Engineer: The target is the plasmid replication, integration and excision activator from Actinomycetes: MAIPHNFRVTFDEAFPHGCYMVGEVEQIKDFEASTASKPVFARDKATGEFVWQVTVVDCDPDARDKTVKIKVSSPVRPVPPAPLAGLPFIPVEFDGMTVTPWLNGQRIAYSVRAREMRAPRAAGKPSTASAGSAAGKDAA

The starting binder is a nanobody: QVQLVESGGGLVQPGGRLRLSCAASGFSISRAQMQWYRQSPGTERELVAAILGFSDFTDYGDSVKGRFTISRDNAKTTVYLEMNSLKPEDTATYYCSAFYGYELYWGRGTQVTVSS

This is the structural model for those sequences.
């Protein structure tokens, strides 16, 4: 039996305080296949889909990494949830998350991947579950 | 139960300065996106500045960059807008806003008038 080099995690396990998307979704290049004048875009080896990168800010004030880059495999550019009133920082969640540990010099770092970016679930998060007011009916 | 109360508006001459405050209650701003919007009669409400309550990430409208500064004091549950080099076109009602719990909340606004 071999220990896998990646591990599935839920969004709530990875971001128990949630996160906000900052900046724009970027398409990742295949570094080895690209040249300065002819970019080749990276694909997920398992699915053949393009790889996109989303930068998020972790809402945990104690997070060691203030921002996290999340790679999303998708045939099309992931679309962030529509912001309310043009808000510049968009709350997002991710499904199908995995983490892959790797050695960055003498430290363990983690590469984070997801299958989907979506809007946060209304009033269903564990930290708000007991609020009880007009809470929390999941209006999908 | 969420409340936002703006203060610090008033009449000021061009080139002057003001500091707006937004006192928040009923939630923790440390988990929110806080912002200032403004609206003049006959115009659409526009974003002035935004700040995340749990980081130093800020954003500004193009017309106020370099002149306005948003800040927060999480212990006082208060957000500030420091307004410098004020111009007549900054005349508007300024609204504090909070995005929290996937809902958007608004204060009642404070008037800022820049006139000689």
């Amino acid at each position: 039996m071999a220990i896998p080099h990646n591990f599935r995690v839920t969004f709530d396990e990875a971001f128990p305080h949630g996160c906000y998307m900052v900046g724009e979704v970027e398409q990742i290049k295949d570094f080895e296949a690209s040249t300065a004048s002819k970019p080749v875009f990276a694909r997920d080896k398992a699915t053949g889909e393009f790889v996109w990168q989303v930068t998020v800010v972790d809402c945990d004030p104690d997070a060691r990494d203030k921002t996290v880059k999340i790679k999303v495999s998708s045939p099309v550019r992931p679309v962030p949830p529509a912001p309310l009133a043009g808000l510049p920082f968009i709350p997002v969640e991710f499904d199908g998350m995995t983490v892959t540990p790797w050695l960055n010099g003498q430290r363990i770092a983690y590469s984070v991947r997801a299958r989907e970016m979506r809007a946060p679930r209304a009033a269903g998060k564990p930290s708000t579950a007991s609020a009880g007011s007009a809470a929390g009916k999941d209006a999908a | 139960q969420v409340q936002l109360v703006e203060s610090g508006g008033g009449l000021v001459q061009p080139g002057g300065r003001l500091r707006l405050s937004c006192a928040a209650s009923g939630f923790s701003i440390s988990r929110a996106q806080m912002q200032w919007y403004r609206q003049s009669p006959g115009t659409e409400r526009e974003l002035v500045a935004a700040i995340l309550g749990f980081s130093d990430f800020t954003d500004y409208g193009d017309s106020v960059k370099g002149r306005f500064t948003i800040s927060r004091d999480n212990a006082k549950t208060t957000v500030y807008l420091e307004m410098n080099s004020l111009k007549p076109e900054d005349t508007a009602t300024y609204y504090c806003s909070a995005f929290y719990g996937y809902e958007l909340y608004w204060g009642r606004g404070t008037q800022v008038t820049v006139s000689s």

How does it sit?

Analyst: All structures and outcomes here are computational predictions, judged at the interface and not measured. Numbering runs sequentially along each chain, without an antibody scheme.

The binder covers a largely hydrophobic surface. Its CDR2 residues Leu52, Phe54 and Phe57 gather around the target's strand residue Val57, while Phe99 in CDR3 lies against the target's Tyr20, Leu84, Leu87 and Pro91. The binder's Gln33 and Tyr37 hydrogen-bond to the backbone of a target loop, at Phe89 and Ala85 respectively.

Engineer: What happens to affinity when phenylalanine 54 to glycine, serine 55 to alanine, phenylalanine 57 to lysine and tyrosine 102 to histidine are introduced together?

Analyst: Predicted affinity falls, and the candidate has no reliable placement. The binder's Phe54 and Phe57 cover the target's Val57 and nearby residues, and its Tyr102 meets the target's Pro91 and Pro120. Losing that nonpolar surface may hurt, but no single mutation can be blamed.

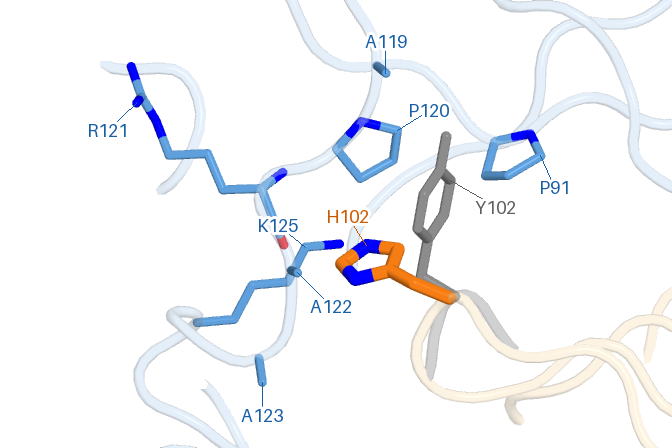
Tyrosine 102 to histidine, overlaid on the parent's pose near the target's Pro91 and Pro120, with the old side chain gray, the new one orange and target residues blue. These views use one predicted model apiece and draw its polar contacts as dashes; the text counts only contacts that most of the models share.

Engineer: What's the verdict on glutamine 33 to tyrosine?

Analyst: Unfavourable, with much weaker predicted binding. Glutamine fits among the target's Tyr20, Leu87 and Phe89, whereas tyrosine yields no dependable arrangement. Its rigid ring is probably too bulky there.

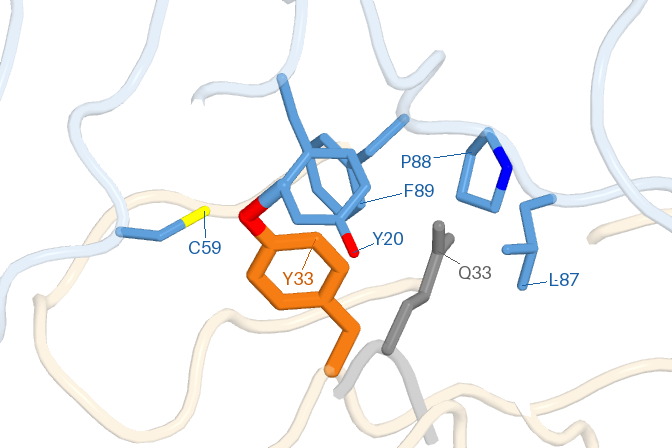
Glutamine 33 to tyrosine beside the target's Tyr20, Leu87 and Phe89.

Engineer: Briefly: phenylalanine 54 to proline and binding?

Analyst: Improves it, in the prediction. Phenylalanine reaches the target's Tyr20, Val57 and Cys59, and proline keeps only Cys59. Elsewhere, the binder's Gln33 gains the target's Pro88 and its Phe99 loses Tyr20. These contacts don't explain the gain, though proline may steady CDR2. This becomes the parent sequence.

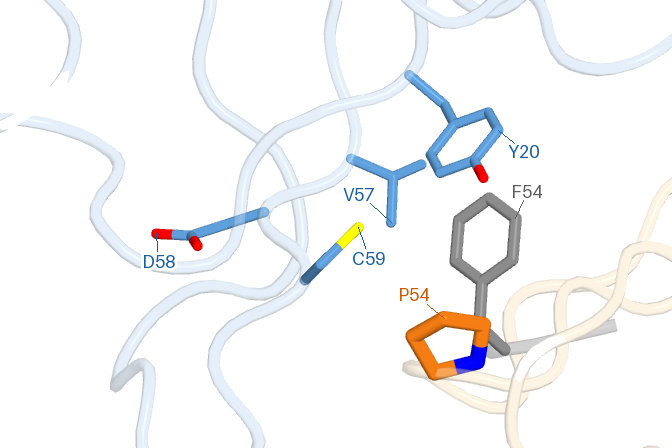
Phenylalanine 54 to proline near the target's Tyr20, Val57 and Cys59.

Engineer: Characterise the binding outcome of phenylalanine 99 to lysine.

Analyst: Severely impaired predicted binding, with no trustworthy fit. The ring rests against the target's Leu84, Leu87 and Pro91, which offer nothing to compensate for burying a charge.

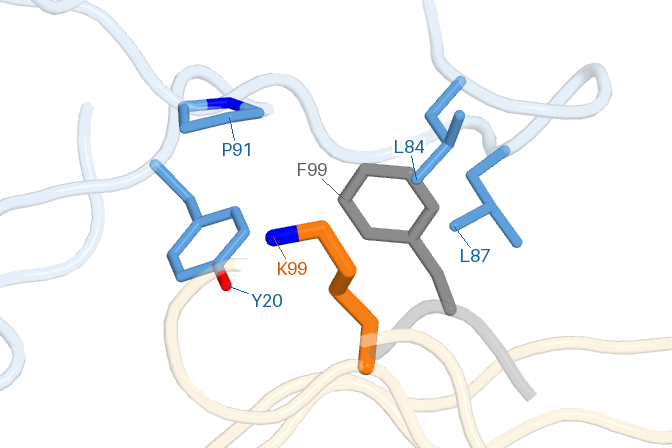
Phenylalanine 99 to lysine among the target's Leu84, Leu87 and Pro91.

Engineer: How does phenylalanine 99 to arginine alter the way the binder recognises the target?

Analyst: Modelled recognition worsens sharply. Arginine reaches the same target residues, but the binder moves and its Tyr102 loses the target's Pro91. Touching the same partners evidently isn't enough when a charged group faces a hydrophobic patch.

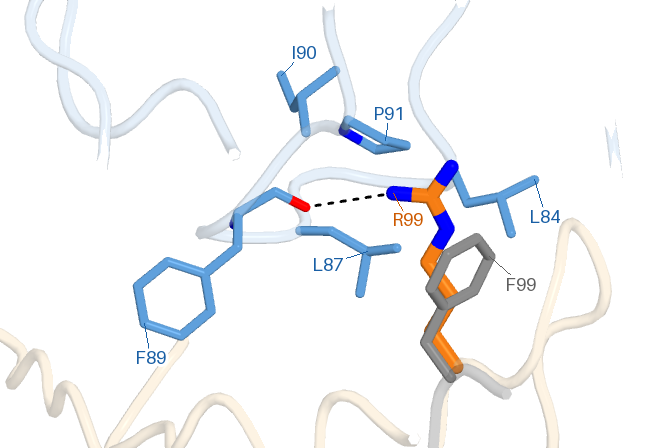
Phenylalanine 99 to arginine with the target's Leu84, Leu87 and Pro91.

Engineer: How does glutamine 33 to methionine change affinity?

Analyst: It probably leaves predicted affinity about unchanged. Methionine gives up the hydrogen bond to the target's Phe89 backbone but lies along Leu87, Pro88 and Phe89. The binder's Tyr102 also swaps the target's Pro91 for Ala122. Added nonpolar contact may offset the lost bond. The parent keeps glutamine.

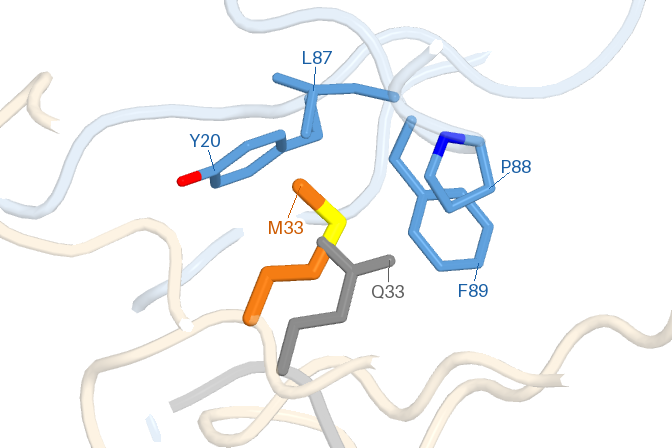
Glutamine 33 to methionine beside the target's Leu87, Pro88 and Phe89.

Engineer: What happens to affinity when leucine 52 to arginine is introduced?

Analyst: Predicted affinity falls steeply, and no convincing complex emerges. Leucine nestles among the target's Tyr20, Val57 and Phe89, a site that is likely too tight and too nonpolar for arginine.

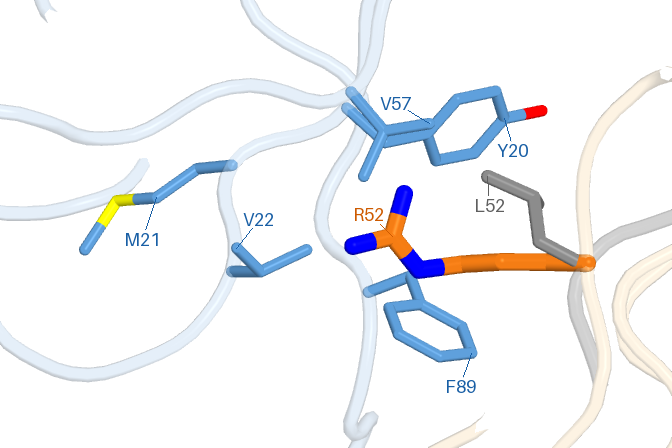
Leucine 52 to arginine, overlaid on the parent's pose near the target's Tyr20, Val57 and Phe89.

Engineer: What's the verdict on tyrosine 105 to tryptophan?

Analyst: Neutral, with predicted binding essentially unchanged. This CDR3 position trades the target's Lys137 for Gly132 and Ser133. All lie in a probably flexible tail, where a larger ring may have little to grip. Tyrosine stays.

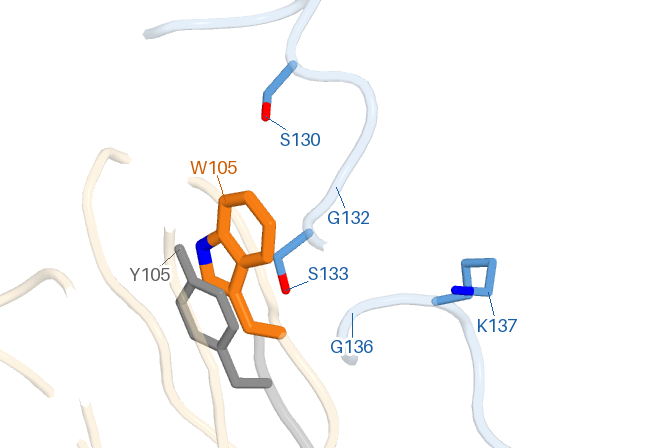
Tyrosine 105 to tryptophan near the target's Gly132, Ser133 and Lys137.

Engineer: Briefly: leucine 52 to alanine and binding?

Analyst: Impairs it, as modelled. Alanine keeps the target's Phe89 but loses Tyr20 and Val57. The binder resettles, with its Pro54 reaching the target's Pro61 and its Tyr102 moving from Pro91 to Ala122. A methyl group seems too small to fill the site.

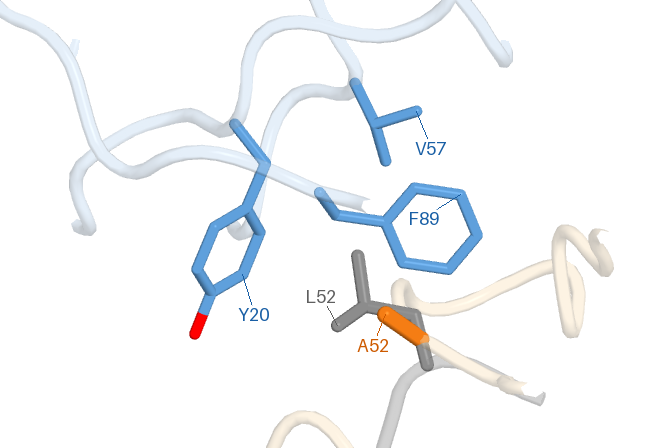
Leucine 52 to alanine facing the target's Tyr20, Val57 and Phe89.

Engineer: Characterise the binding outcome of leucine 52 to valine.

Analyst: Improved predicted binding. Valine retains the target's Tyr20, Val57 and Phe89. The binder's position adjusts, bringing its Pro54 to the target's Pro61, its Ser55 to Lys66 and its Phe99 back to Tyr20. A shorter branched side chain may fill the site while letting its neighbours approach. Val52 joins Pro54 in the parent sequence.

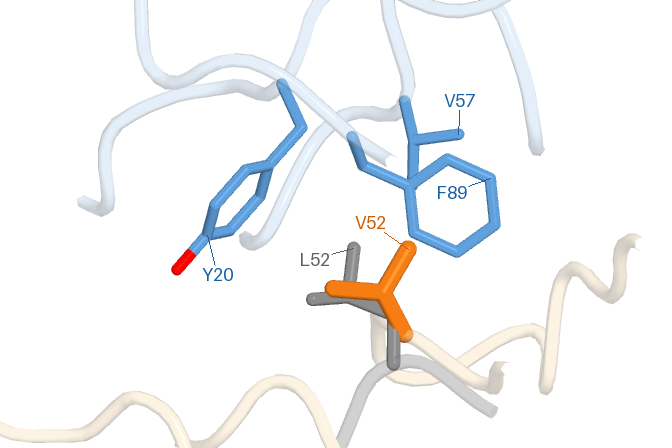
Leucine 52 to valine among the target's Tyr20, Val57 and Phe89.

Engineer: How does proline 54 to threonine alter recognition?

Analyst: Predicted recognition worsens greatly. Threonine keeps the target's Pro61, loses Cys59 and hydrogen-bonds to Lys66, while the binder shifts and its Asp59 meets the target's Pro88. In this sequence, a bond to a flexible lysine may be poor compensation for proline's rigidity.

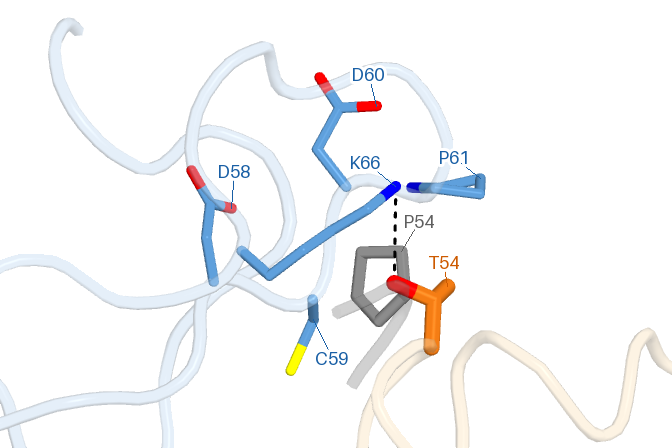
Proline 54 to threonine near the target's Cys59, Pro61 and Lys66.

Engineer: How do isoleucine 51 to leucine, valine 52 to phenylalanine, serine 55 to threonine and phenylalanine 99 to leucine together change affinity?

Analyst: They probably lower it a great deal, and the prediction finds no credible docking. In the parent, Ile51 only grazes the target's Phe89 and Ser55 meets Lys66, while Val52 and Phe99 fill hydrophobic sites. A ring at 52 might crowd its site, but this candidate cannot separate the causes.

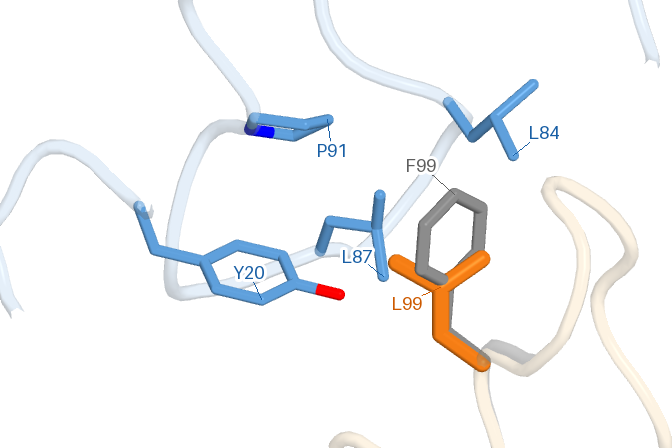
Phenylalanine 99 to leucine, overlaid on the parent's pose near the target's Tyr20, Leu84, Leu87 and Pro91.

Engineer: What happens to affinity when phenylalanine 99 to valine is introduced?

Analyst: Predicted affinity falls. The binder repositions, and a backbone hydrogen bond to the target's Tyr20 replaces the ring's contacts with Tyr20, Leu84, Leu87 and Pro91. Valine is hydrophobic but apparently too short to span this patch.

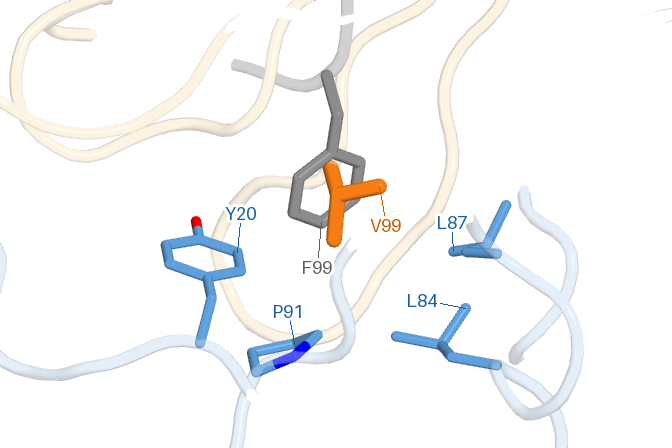
Phenylalanine 99 to valine with the target's Tyr20, Leu84, Leu87 and Pro91.

Engineer: What's the verdict on combining arginine 31 to leucine, proline 54 to threonine, serine 55 to tyrosine and phenylalanine 99 to leucine?

Analyst: Favourable: predicted binding improves, and this becomes the parent sequence. Leu31 meets the target's His17, where arginine has no lasting contact. Thr54 keeps Pro61 and hydrogen-bonds to the target's backbone at Asp58, Cys59 and Asp60. Tyr55 extends serine's contact with Lys66 across the target's Ala63, Arg64 and Asp65, bonding to the Ala63 backbone. Leu99 loses Tyr20 but holds Leu84, Leu87 and Pro91.

As the binder reseats, its Gln33 and Gln35 meet the target's Leu87, and its Tyr37 bonds to the Ala85 backbone. No mutation earns the credit alone. Threonine 54 fares badly by itself, so its fit seems to depend on the accompanying changes.

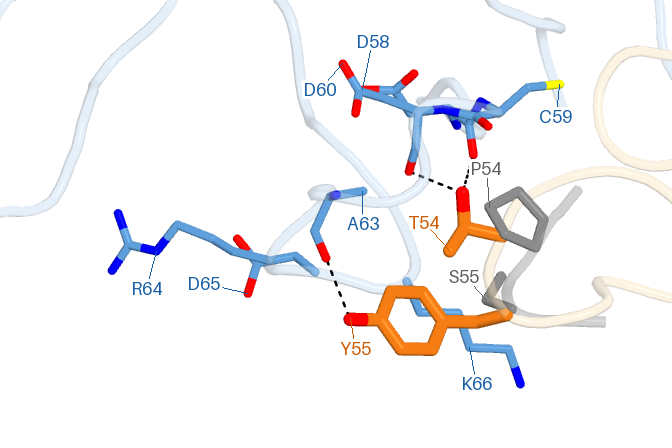
Proline 54 to threonine and serine 55 to tyrosine beside the target's Asp58 to Asp60 and Ala63 to Lys66.

Engineer: Briefly: leucine 104 to methionine and binding?

Analyst: No real predicted effect. Leucine just brushes the target's Ala85 and Leu87. Methionine rests on Leu87 and makes a backbone hydrogen bond with the tail's Lys137, but such peripheral contacts seem to add little. Leucine stays.

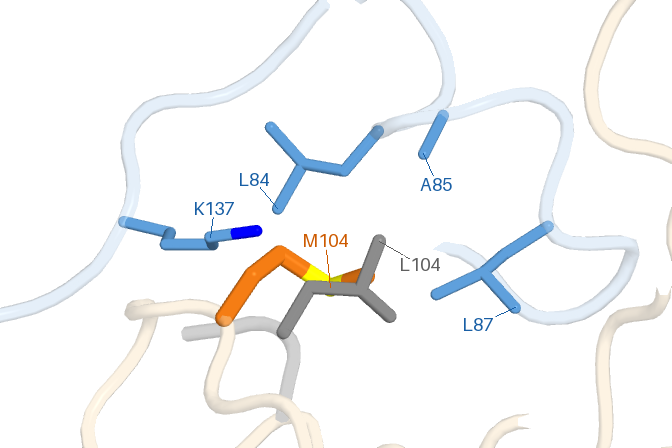
Leucine 104 to methionine near the target's Ala85, Leu87 and Lys137.

Engineer: Characterise the binding outcome of glycine 53 to asparagine.

Analyst: Strongly impaired predicted binding. Glycine skims the target's Val57, Asp58 and Cys59. Asparagine contacts Val57 and bonds to the Asp58 backbone, but the binder is displaced and its Thr54 loses its bonds to Asp58 and Cys59. New contacts, from the binder's Ser30 to the target's Pro61 and from Leu104 to Leu84, don't compensate. Glycine probably lets CDR2 approach closely.

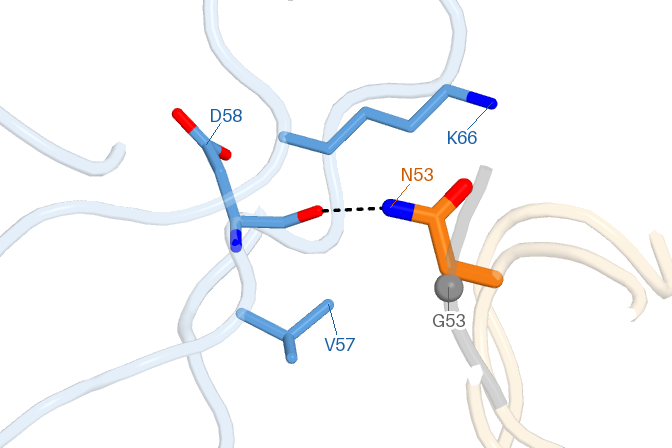
Glycine 53 to asparagine, with the old binder overlaid on the new pose, near the target's Val57, Asp58 and Lys66.

Engineer: Which design is best overall?

Analyst: The one carrying Leu31, Val52, Thr54, Tyr55 and Leu99. It is predicted to bind far better than the start, with a confidently modelled interface: QVQLVESGGGLVQPGGRLRLSCAASGFSISLAQMQWYRQSPGTERELVAAIVGTYDFTDYGDSVKGRFTISRDNAKTTVYLEMNSLKPEDTATYYCSALYGYELYWGRGTQVTVSS

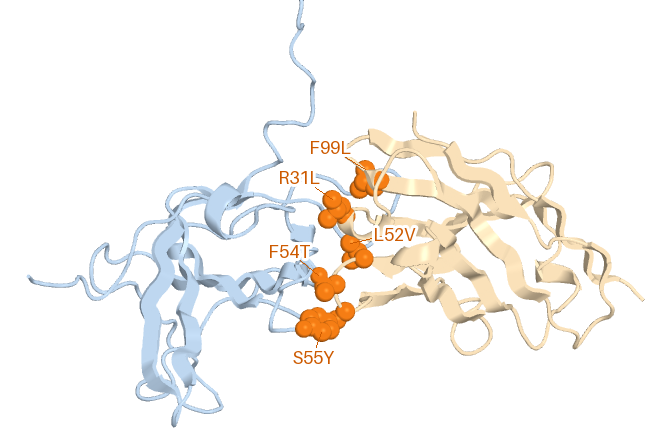
The final complex, with the target pale blue, the binder pale orange and side chains that differ from the start as orange spheres.

Engineer: What does this target want from a binder?

Analyst: The predictions favour well-sized hydrophobic side chains at the centre. Binder position 52 suits valine, facing the target's Tyr20 and Phe89, with Phe57 alongside. Position 99 needs enough reach to cover the target's Leu84, Leu87 and Pro91, as phenylalanine does, or leucine in the final combination. Position 33 accepts a slender glutamine or methionine.

Around that centre, they favour hydrogen bonds to the target's backbone: Gln33 to Phe89, Tyr37 to Ala85, and, within the final combination, Thr54 to Asp58 through Asp60 and Tyr55 to Ala63, with glycine kept at 53.

They argue against positive charge at 52 or 99, shrinking those positions to alanine and valine respectively, a bulky ring at 33, and threonine at 54 on its own. New contacts with the target's tail bring no clear predicted gain.